# Shaping a minibinder against LolA

The target is the outer membrane lipoprotein carrier protein LolA from Fusobacteriales.

Target sequence: MKKIFIFLFLSILSFTNSDKILNQEFLLSHLNFENIKVYEKYKKVHARKAIEGEEILTITKDGIETKNIAKKNNVVVKNLTDAKEMYIMSEEKFNKRYKFIENFDEFWSIYIPIGKVKAIKVDENILTLLNIEDKTKTFFITAAWGENMIVKLNDFLVTPLDNSEVYRIAEHEFFETYK

Starting binder: MSNAELFARFQALLDAAKDDDERQRIKRYLRRALAQRANPDVDQDPNQPFDDDFLAATLAAFSPEERQRALALLNQ

Modelled complex:
Amino acid sequence: MKKIFIFLFLSILSFTNSDKILNQEFLLSHLNFENIKVYEKYKKVHARKAIEGEEILTITKDGIETKNIAKKNNVVVKNLTDAKEMYIMSEEKFNKRYKFIENFDEFWSIYIPIGKVKAIKVDENILTLLNIEDKTKTFFITAAWGENMIVKLNDFLVTPLDNSEVYRIAEHEFFETYK
Amino acid sequence: MSNAELFARFQALLDAAKDDDERQRIKRYLRRALAQRANPDVDQDPNQPFDDDFLAATLAAFSPEERQRALALLNQ
């Protein structure tokens, strides 16, 4: 009896003191995507056809190293950041996601990414729409893949153009990719 | 690298993370690594936020044990 009371009390305290967790159905029903601003990817890349069998080493700023072996009809993509990270993808995927701009040199060409999302900046009005009374606390959304993503004031709630799902991107990361 | 080695590497990165921003960035890279393993043709730009390559179906490519481990990392 004492242990059952403590467990129930801790569960109640955890629920009342825990951040709110919002699921996909709630998000999609309470967020008005009809007149939401559409954002586009903007960062140009260099790209070239890969040489079959070549090794492409990608090192992130966090030190995560990935080695990929190029296959026939892969494209090597190079970011125009200071680190000039390189990665590969299939030509089919690349052609769906990038638009040719111009040749850069003998090997590389310049491309602009194709990609649009709808996004809502989480301000106090959005918190009210989501029934979040404490504007100073974080809350969570459960992404379609099951991750509970933390959401803070000024983050972006992002959906594909087909409104199929909602996920979170931090404000600074959002503007690194979209404008 | 095996999936088990990948998960161990990301656990170590999460354990060493200094703040929430670094933790979320590590999770973004984990999601991209999983998407690439589920579909090698997925865009793997390590400096872009998650967008249209990591979907609910991505985890279906993994065993039940691997899915549980991946979600445990993502929910830390």

All structures and outcomes here are computed, so experiments could tell a different story.

## The central loop and helix 1

Round 1 makes the binder mutation P46H, which ranks far worse than the start. This loop proline rests against LolA's T58, T60 and Y87. The histidine variant cannot be placed reliably, so a need for proline's compact, rigid ring is only an inference.

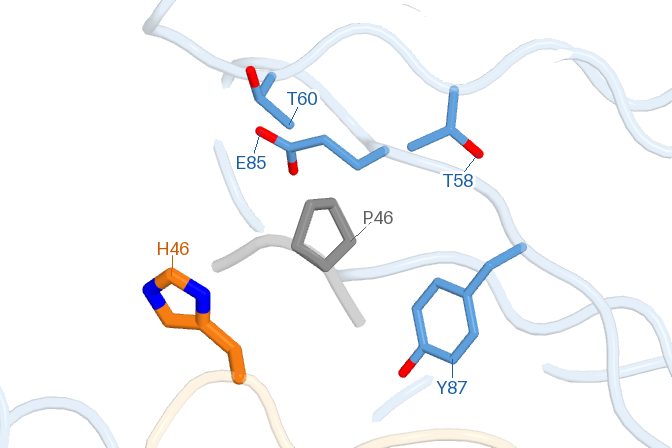
P46H overlaid on the earlier pose, with the old side chain gray, the new one orange, and target T58, T60, E85 and Y87 blue. In every panel, a dashed line is a polar contact in that particular model; some don't hold up in repeat predictions, and the text doesn't count them.

Round 2 combines Q44P, D52F and L55S, and ranks worse. The original loop residues only graze LolA, and the variant's pose is uncertain, so the contacts do not explain the loss.

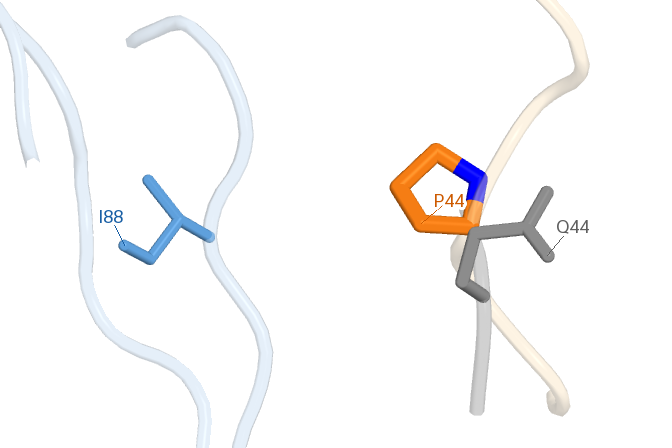
Q44P beside target I88.

In round 3, R9W is predicted to impair binding severely. The helix 1 arginine just brushes target G63 and I64. Tryptophan may be too bulky here, but there is no dependable pose to confirm it.

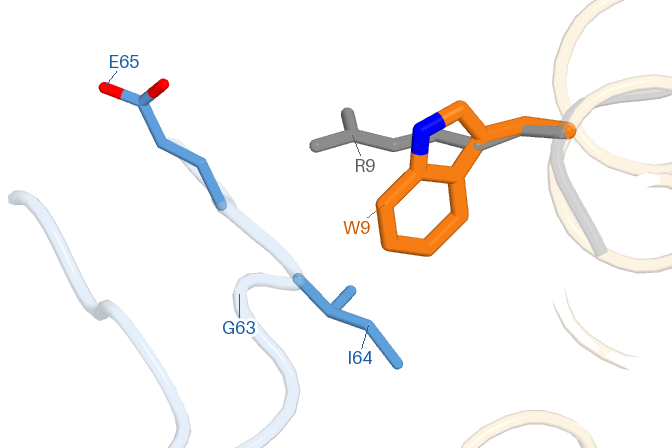
R9W overlaid on the earlier pose, near target G63, I64 and E65.

Round 4 brings N47D, which ranks better and becomes the working design. The loop asparagine hydrogen-bonds to target E85, whereas the aspartate makes a backbone hydrogen bond to target T177. That bond may outweigh two apparent costs: a negative charge near E85, and the lost salt bridge between binder D53 and target R97.

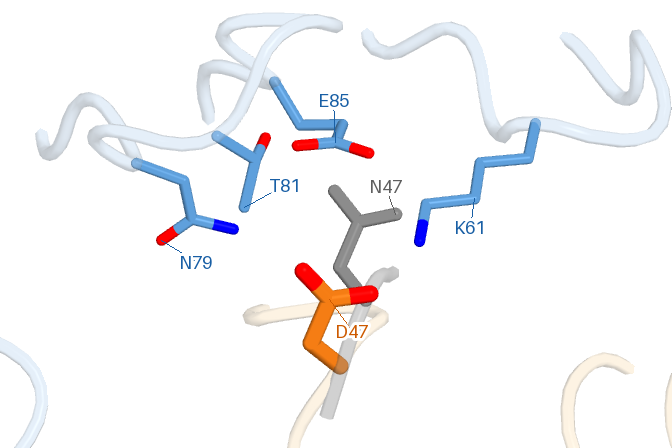
N47D among target K61, N79, T81 and E85.

With F10Y, D43Y and D52S, round 5 ranks far worse. Beforehand, binder F10 has no stable contact, while D43 and D52 lie against target R97 and P160, respectively. The variant has no trustworthy pose, and no single mutation can be blamed.

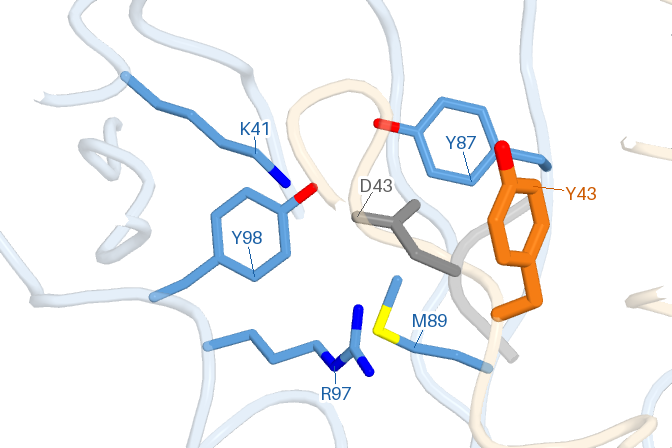
D43Y overlaid on the earlier pose, near target M89, R97 and Y98.

Round 6, Q48D, is predicted to improve binding and is kept. The loop glutamine's hydrogen bond to target K41 becomes a salt bridge, and the aspartate also hydrogen-bonds to target Y178. Pairing opposite charges plausibly drives the gain, helped by new hydrogen bonds from other binder residues to target N79 and Y167.

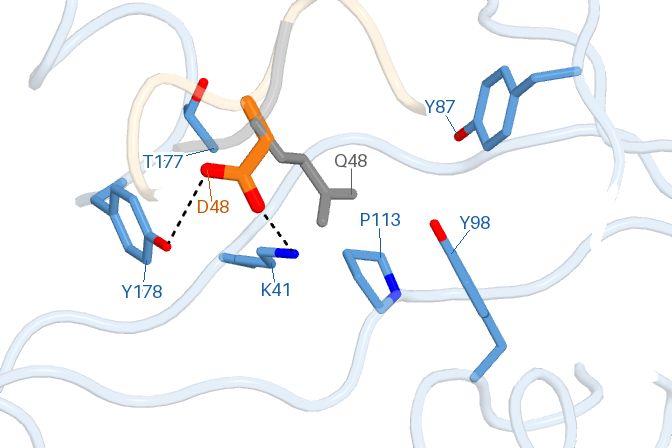
Q48D with target K41, Y87, T177 and Y178.

## Helix 2 and the neighboring loop

Round 7 joins Y29R, D47N and L55S, and ranks better, so all three enter the working design. On helix 2, tyrosine's packing against target T60, D62 and I64 gives way to an arginine salt bridge with D62. The restored binder N47 removes the like charge near target E85, keeps the bonds to target N79 and T177, and adds one to Y87. Binder position 55 skims target W145 either way. The pose shifts, and the shared gain does not show that asparagine alone beats aspartate.

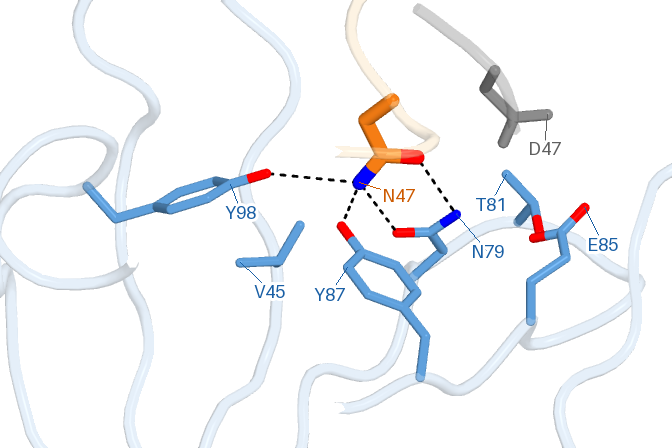
D47N among target N79, E85 and Y87.

R37D, in round 8, ranks about the same and is not kept. Neither side chain at this helix 2 position holds a contact with LolA. The pose shifts, and contacts gained and lost elsewhere may cancel out.

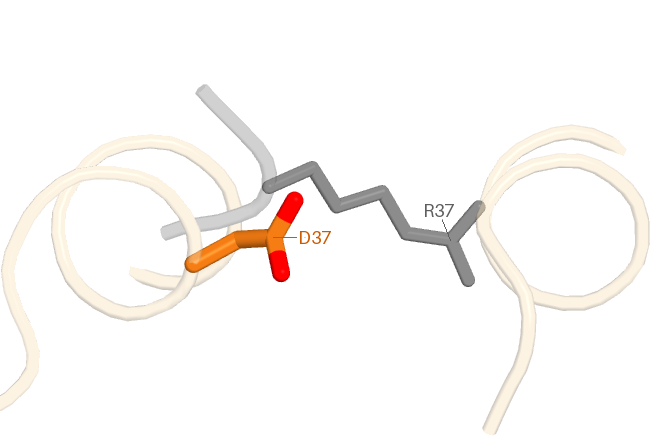
R37D, with no target residue close enough to draw.

Round 9 tries D20A, R31Q and F54I, which together are predicted to impair binding. Binder positions 20 and 54 still lean on target I150 and W145, respectively. At position 31, a salt bridge to target E147 is replaced by hydrogen bonds to E147 and W145, and the shifted pose separates binder R28 from target E173. Weaker charge pairing is one possible cause.

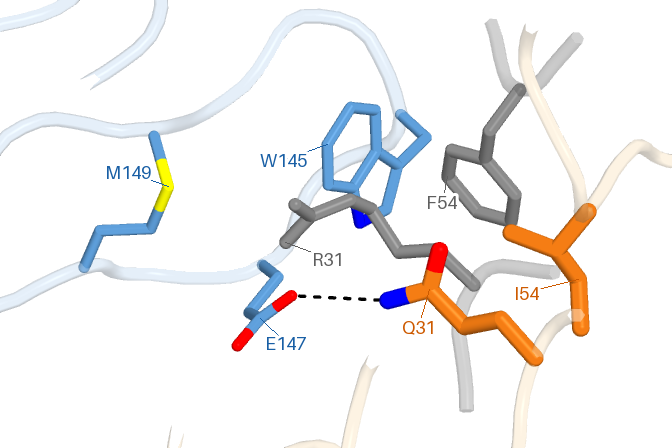
R31Q and F54I beside target W145, E147 and M149.

In round 10, Q44F leaves the ranking essentially unchanged and is set aside. Glutamine hardly reaches target R97, and phenylalanine only skirts target E65, T66 and Y87, suggesting that the ring finds little to bury itself against.

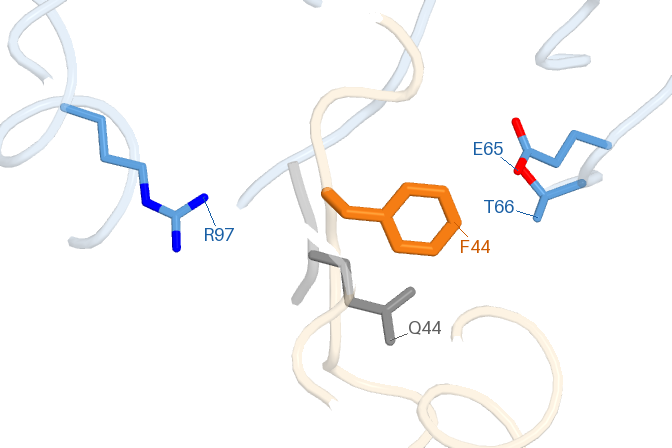
Q44F near target E65, T66 and R97.

The round 11 set, R28M, R29M and L74G, ranks worse. The arginines' salt bridges to target E173 and D62 disappear, although binder M29 settles against target I64 and binder R25 takes over the D62 bridge. On helix 4, glycine gives up most of leucine's contact with target E147. Any of these losses could contribute.

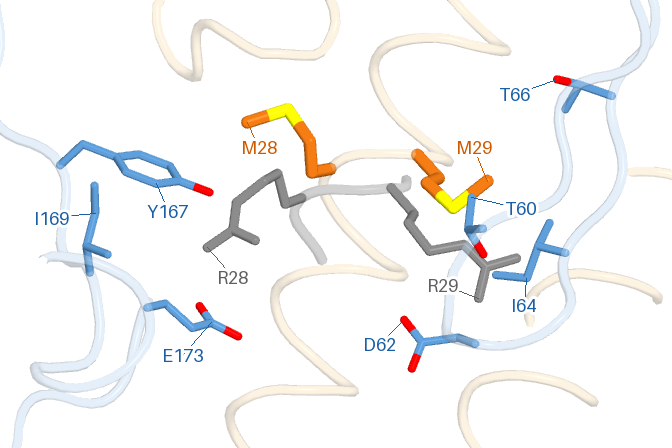
R28M and R29M with target D62, I64, Y167 and E173.

## The loop around target Y87 and Y98

Round 12 introduces D45W, P49W and L74H, and ranks far worse. Binder D45 hydrogen-bonds to target Y87 and Y98, while binder P49 nestles against target I169 and T177. The variant adopts a different pose, with W45 against target M149 and R168, W49 against target K43, T81 and T177, and H74 lacking a steady partner. The loop may have no room for two tryptophans in its original seat.

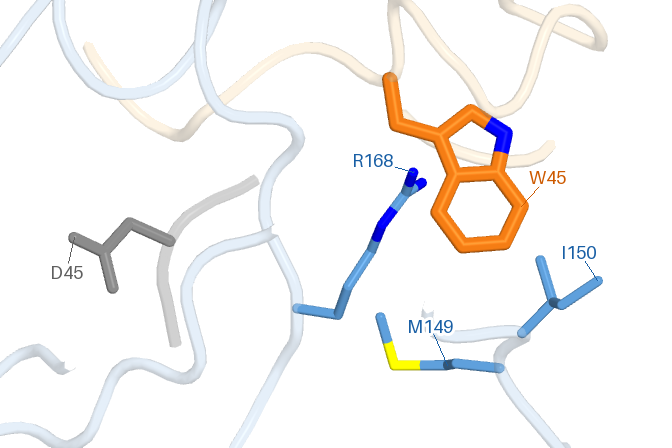
D45W near target M149, I150 and R168, with the old binder overlaid on the new pose.

P46Q, in round 13, is predicted to impair binding greatly. Proline sits against target Y87, but glutamine finds no lasting contact and the pose shifts. Together with the histidine result, this suggests that proline both fits the surface and holds the loop in shape.

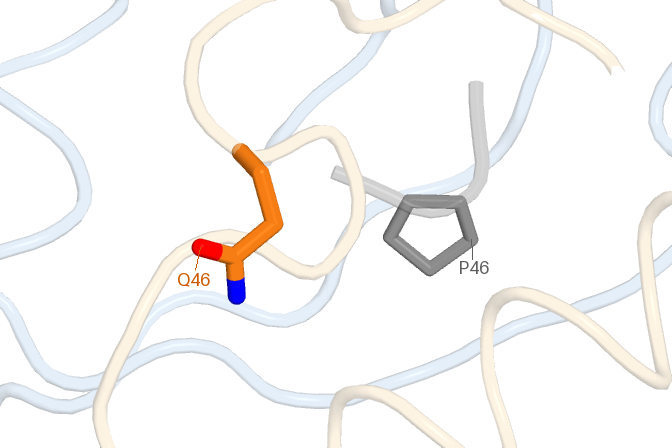
P46Q, with the old binder overlaid on the new pose and no target residue close enough to draw.

Round 14 tests D45M, which ranks far worse. Methionine keeps neither aspartate's hydrogen bonds to target Y87 and Y98 nor its packing against target M89 and R97, and the binder takes a different pose. A greasy chain seems a poor substitute for a carboxylate facing tyrosine hydroxyls.

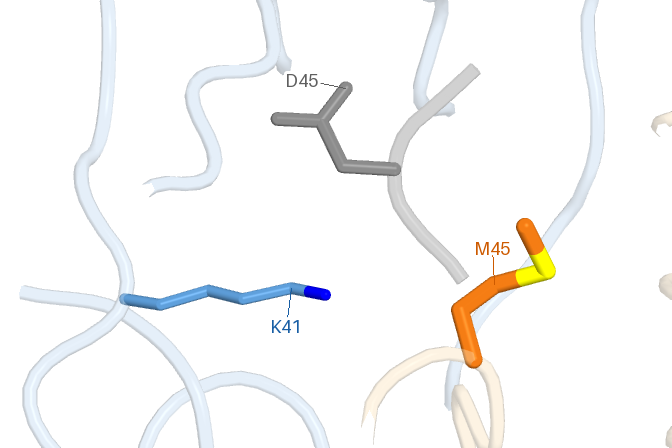
D45M near target K41, with the old binder overlaid on the new pose.

## Polar side chains on helix 2 and the loop

In round 15, D21I is predicted to impair binding sharply. The helix 2 aspartate forms salt bridges with target K152 and R168, whereas isoleucine merely grazes target E173. Those bridges appear to be worth more than relief from the like charge of target D155 nearby.

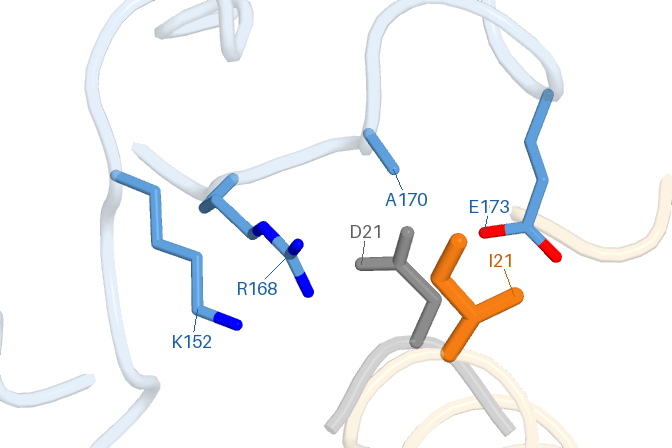
D21I among target K152, R168, A170 and E173.

Next door, D20L ranks worse in round 16. Both aspartate and leucine rest on target I150, so the contacts leave this drop unexplained.

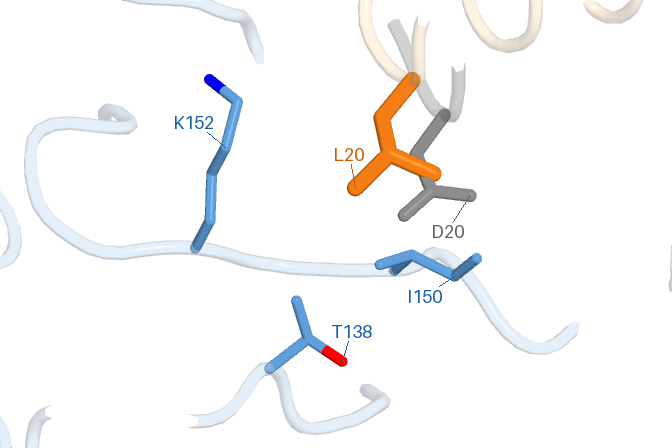
D20L beside target T138, I150 and K152.

Round 17 combines Q24D, R28S and L71F, and ranks far worse. Two glancing contacts become closer: binder D24 forms a salt bridge with target R168, and binder F71 presses on target G146. However, serine loses the bridge to target E173, and the shifted pose pulls binder D45 off target M89 and R97. The new contacts apparently fail to compensate, though no mutation is isolated.

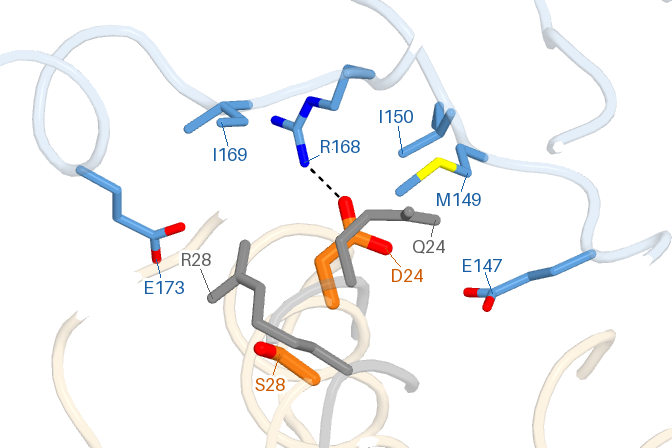
Q24D and R28S with target E147, M149, R168 and E173.

D45Q, in round 18, is predicted to impair binding heavily. Glutamine can form hydrogen bonds, yet in the shifted pose it holds neither target Y87 nor Y98, nor any other partner. Considering tryptophan and methionine too, the site seems to need aspartate's short reach, its charge, or both.

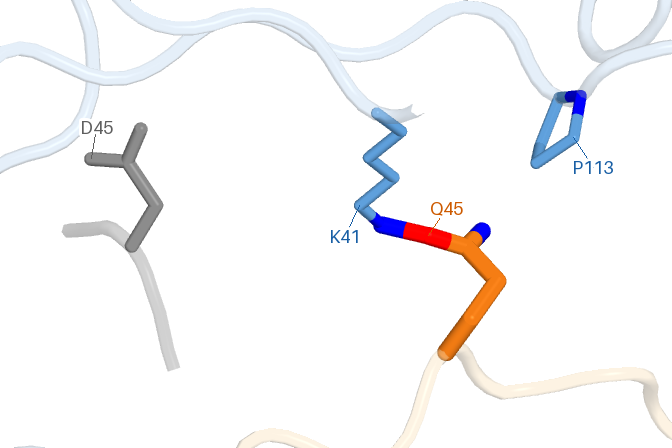
D45Q near target K41 and P113, with the old binder overlaid on the new pose.

## What LolA wants from a binder

The best design comes from round 7 and ranks far better than the start, with a confidently predicted interface. It carries Y29R, Q48D and L55S, with position 47 back at its original asparagine.

Final binder: MSNAELFARFQALLDAAKDDDERQRIKRRLRRALAQRANPDVDQDPNDPFDDDFSAATLAAFSPEERQRALALLNQ

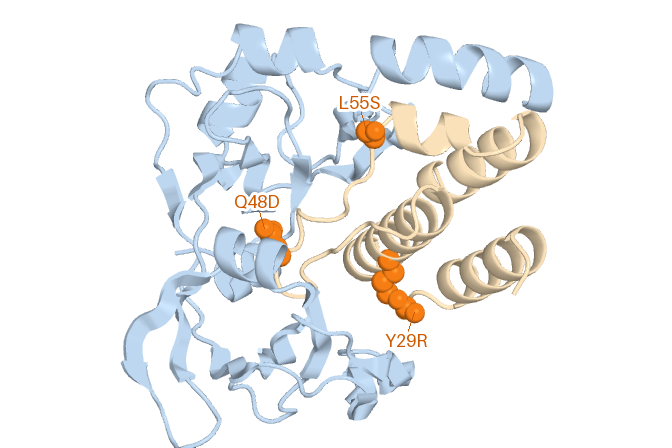
The final complex, with LolA pale blue, the binder pale orange, and the side chains changed by Y29R, Q48D and L55S as orange spheres.

The predictions favor a closely fitted, acidic central loop. It needs aspartate at binder position 45 for target Y87 and Y98, proline at 46 against Y87, and aspartate at 48 for target K41. Position 47 contributes hydrogen bonds, with aspartate and asparagine each appearing in an improved design. Binder P49, F50 and F54 add nonpolar packing around target I169, Y167 and W145, though none is tested alone.

Along helix 2, the predictions favor complementary charges, most clearly binder D21 facing target K152 and R168. Binder arginines 28, 29 and 31 pair with target E173, D62 and E147, respectively, but their support comes only from combined mutations. Aspartate is also preferred over leucine at binder position 20.

The changes to avoid, on these predictions, are replacing binder D45 or P46, making D21 hydrophobic, and putting tryptophan at position 9. Mutations at the loosely engaged binder positions 37 and 44 bring no predicted gain.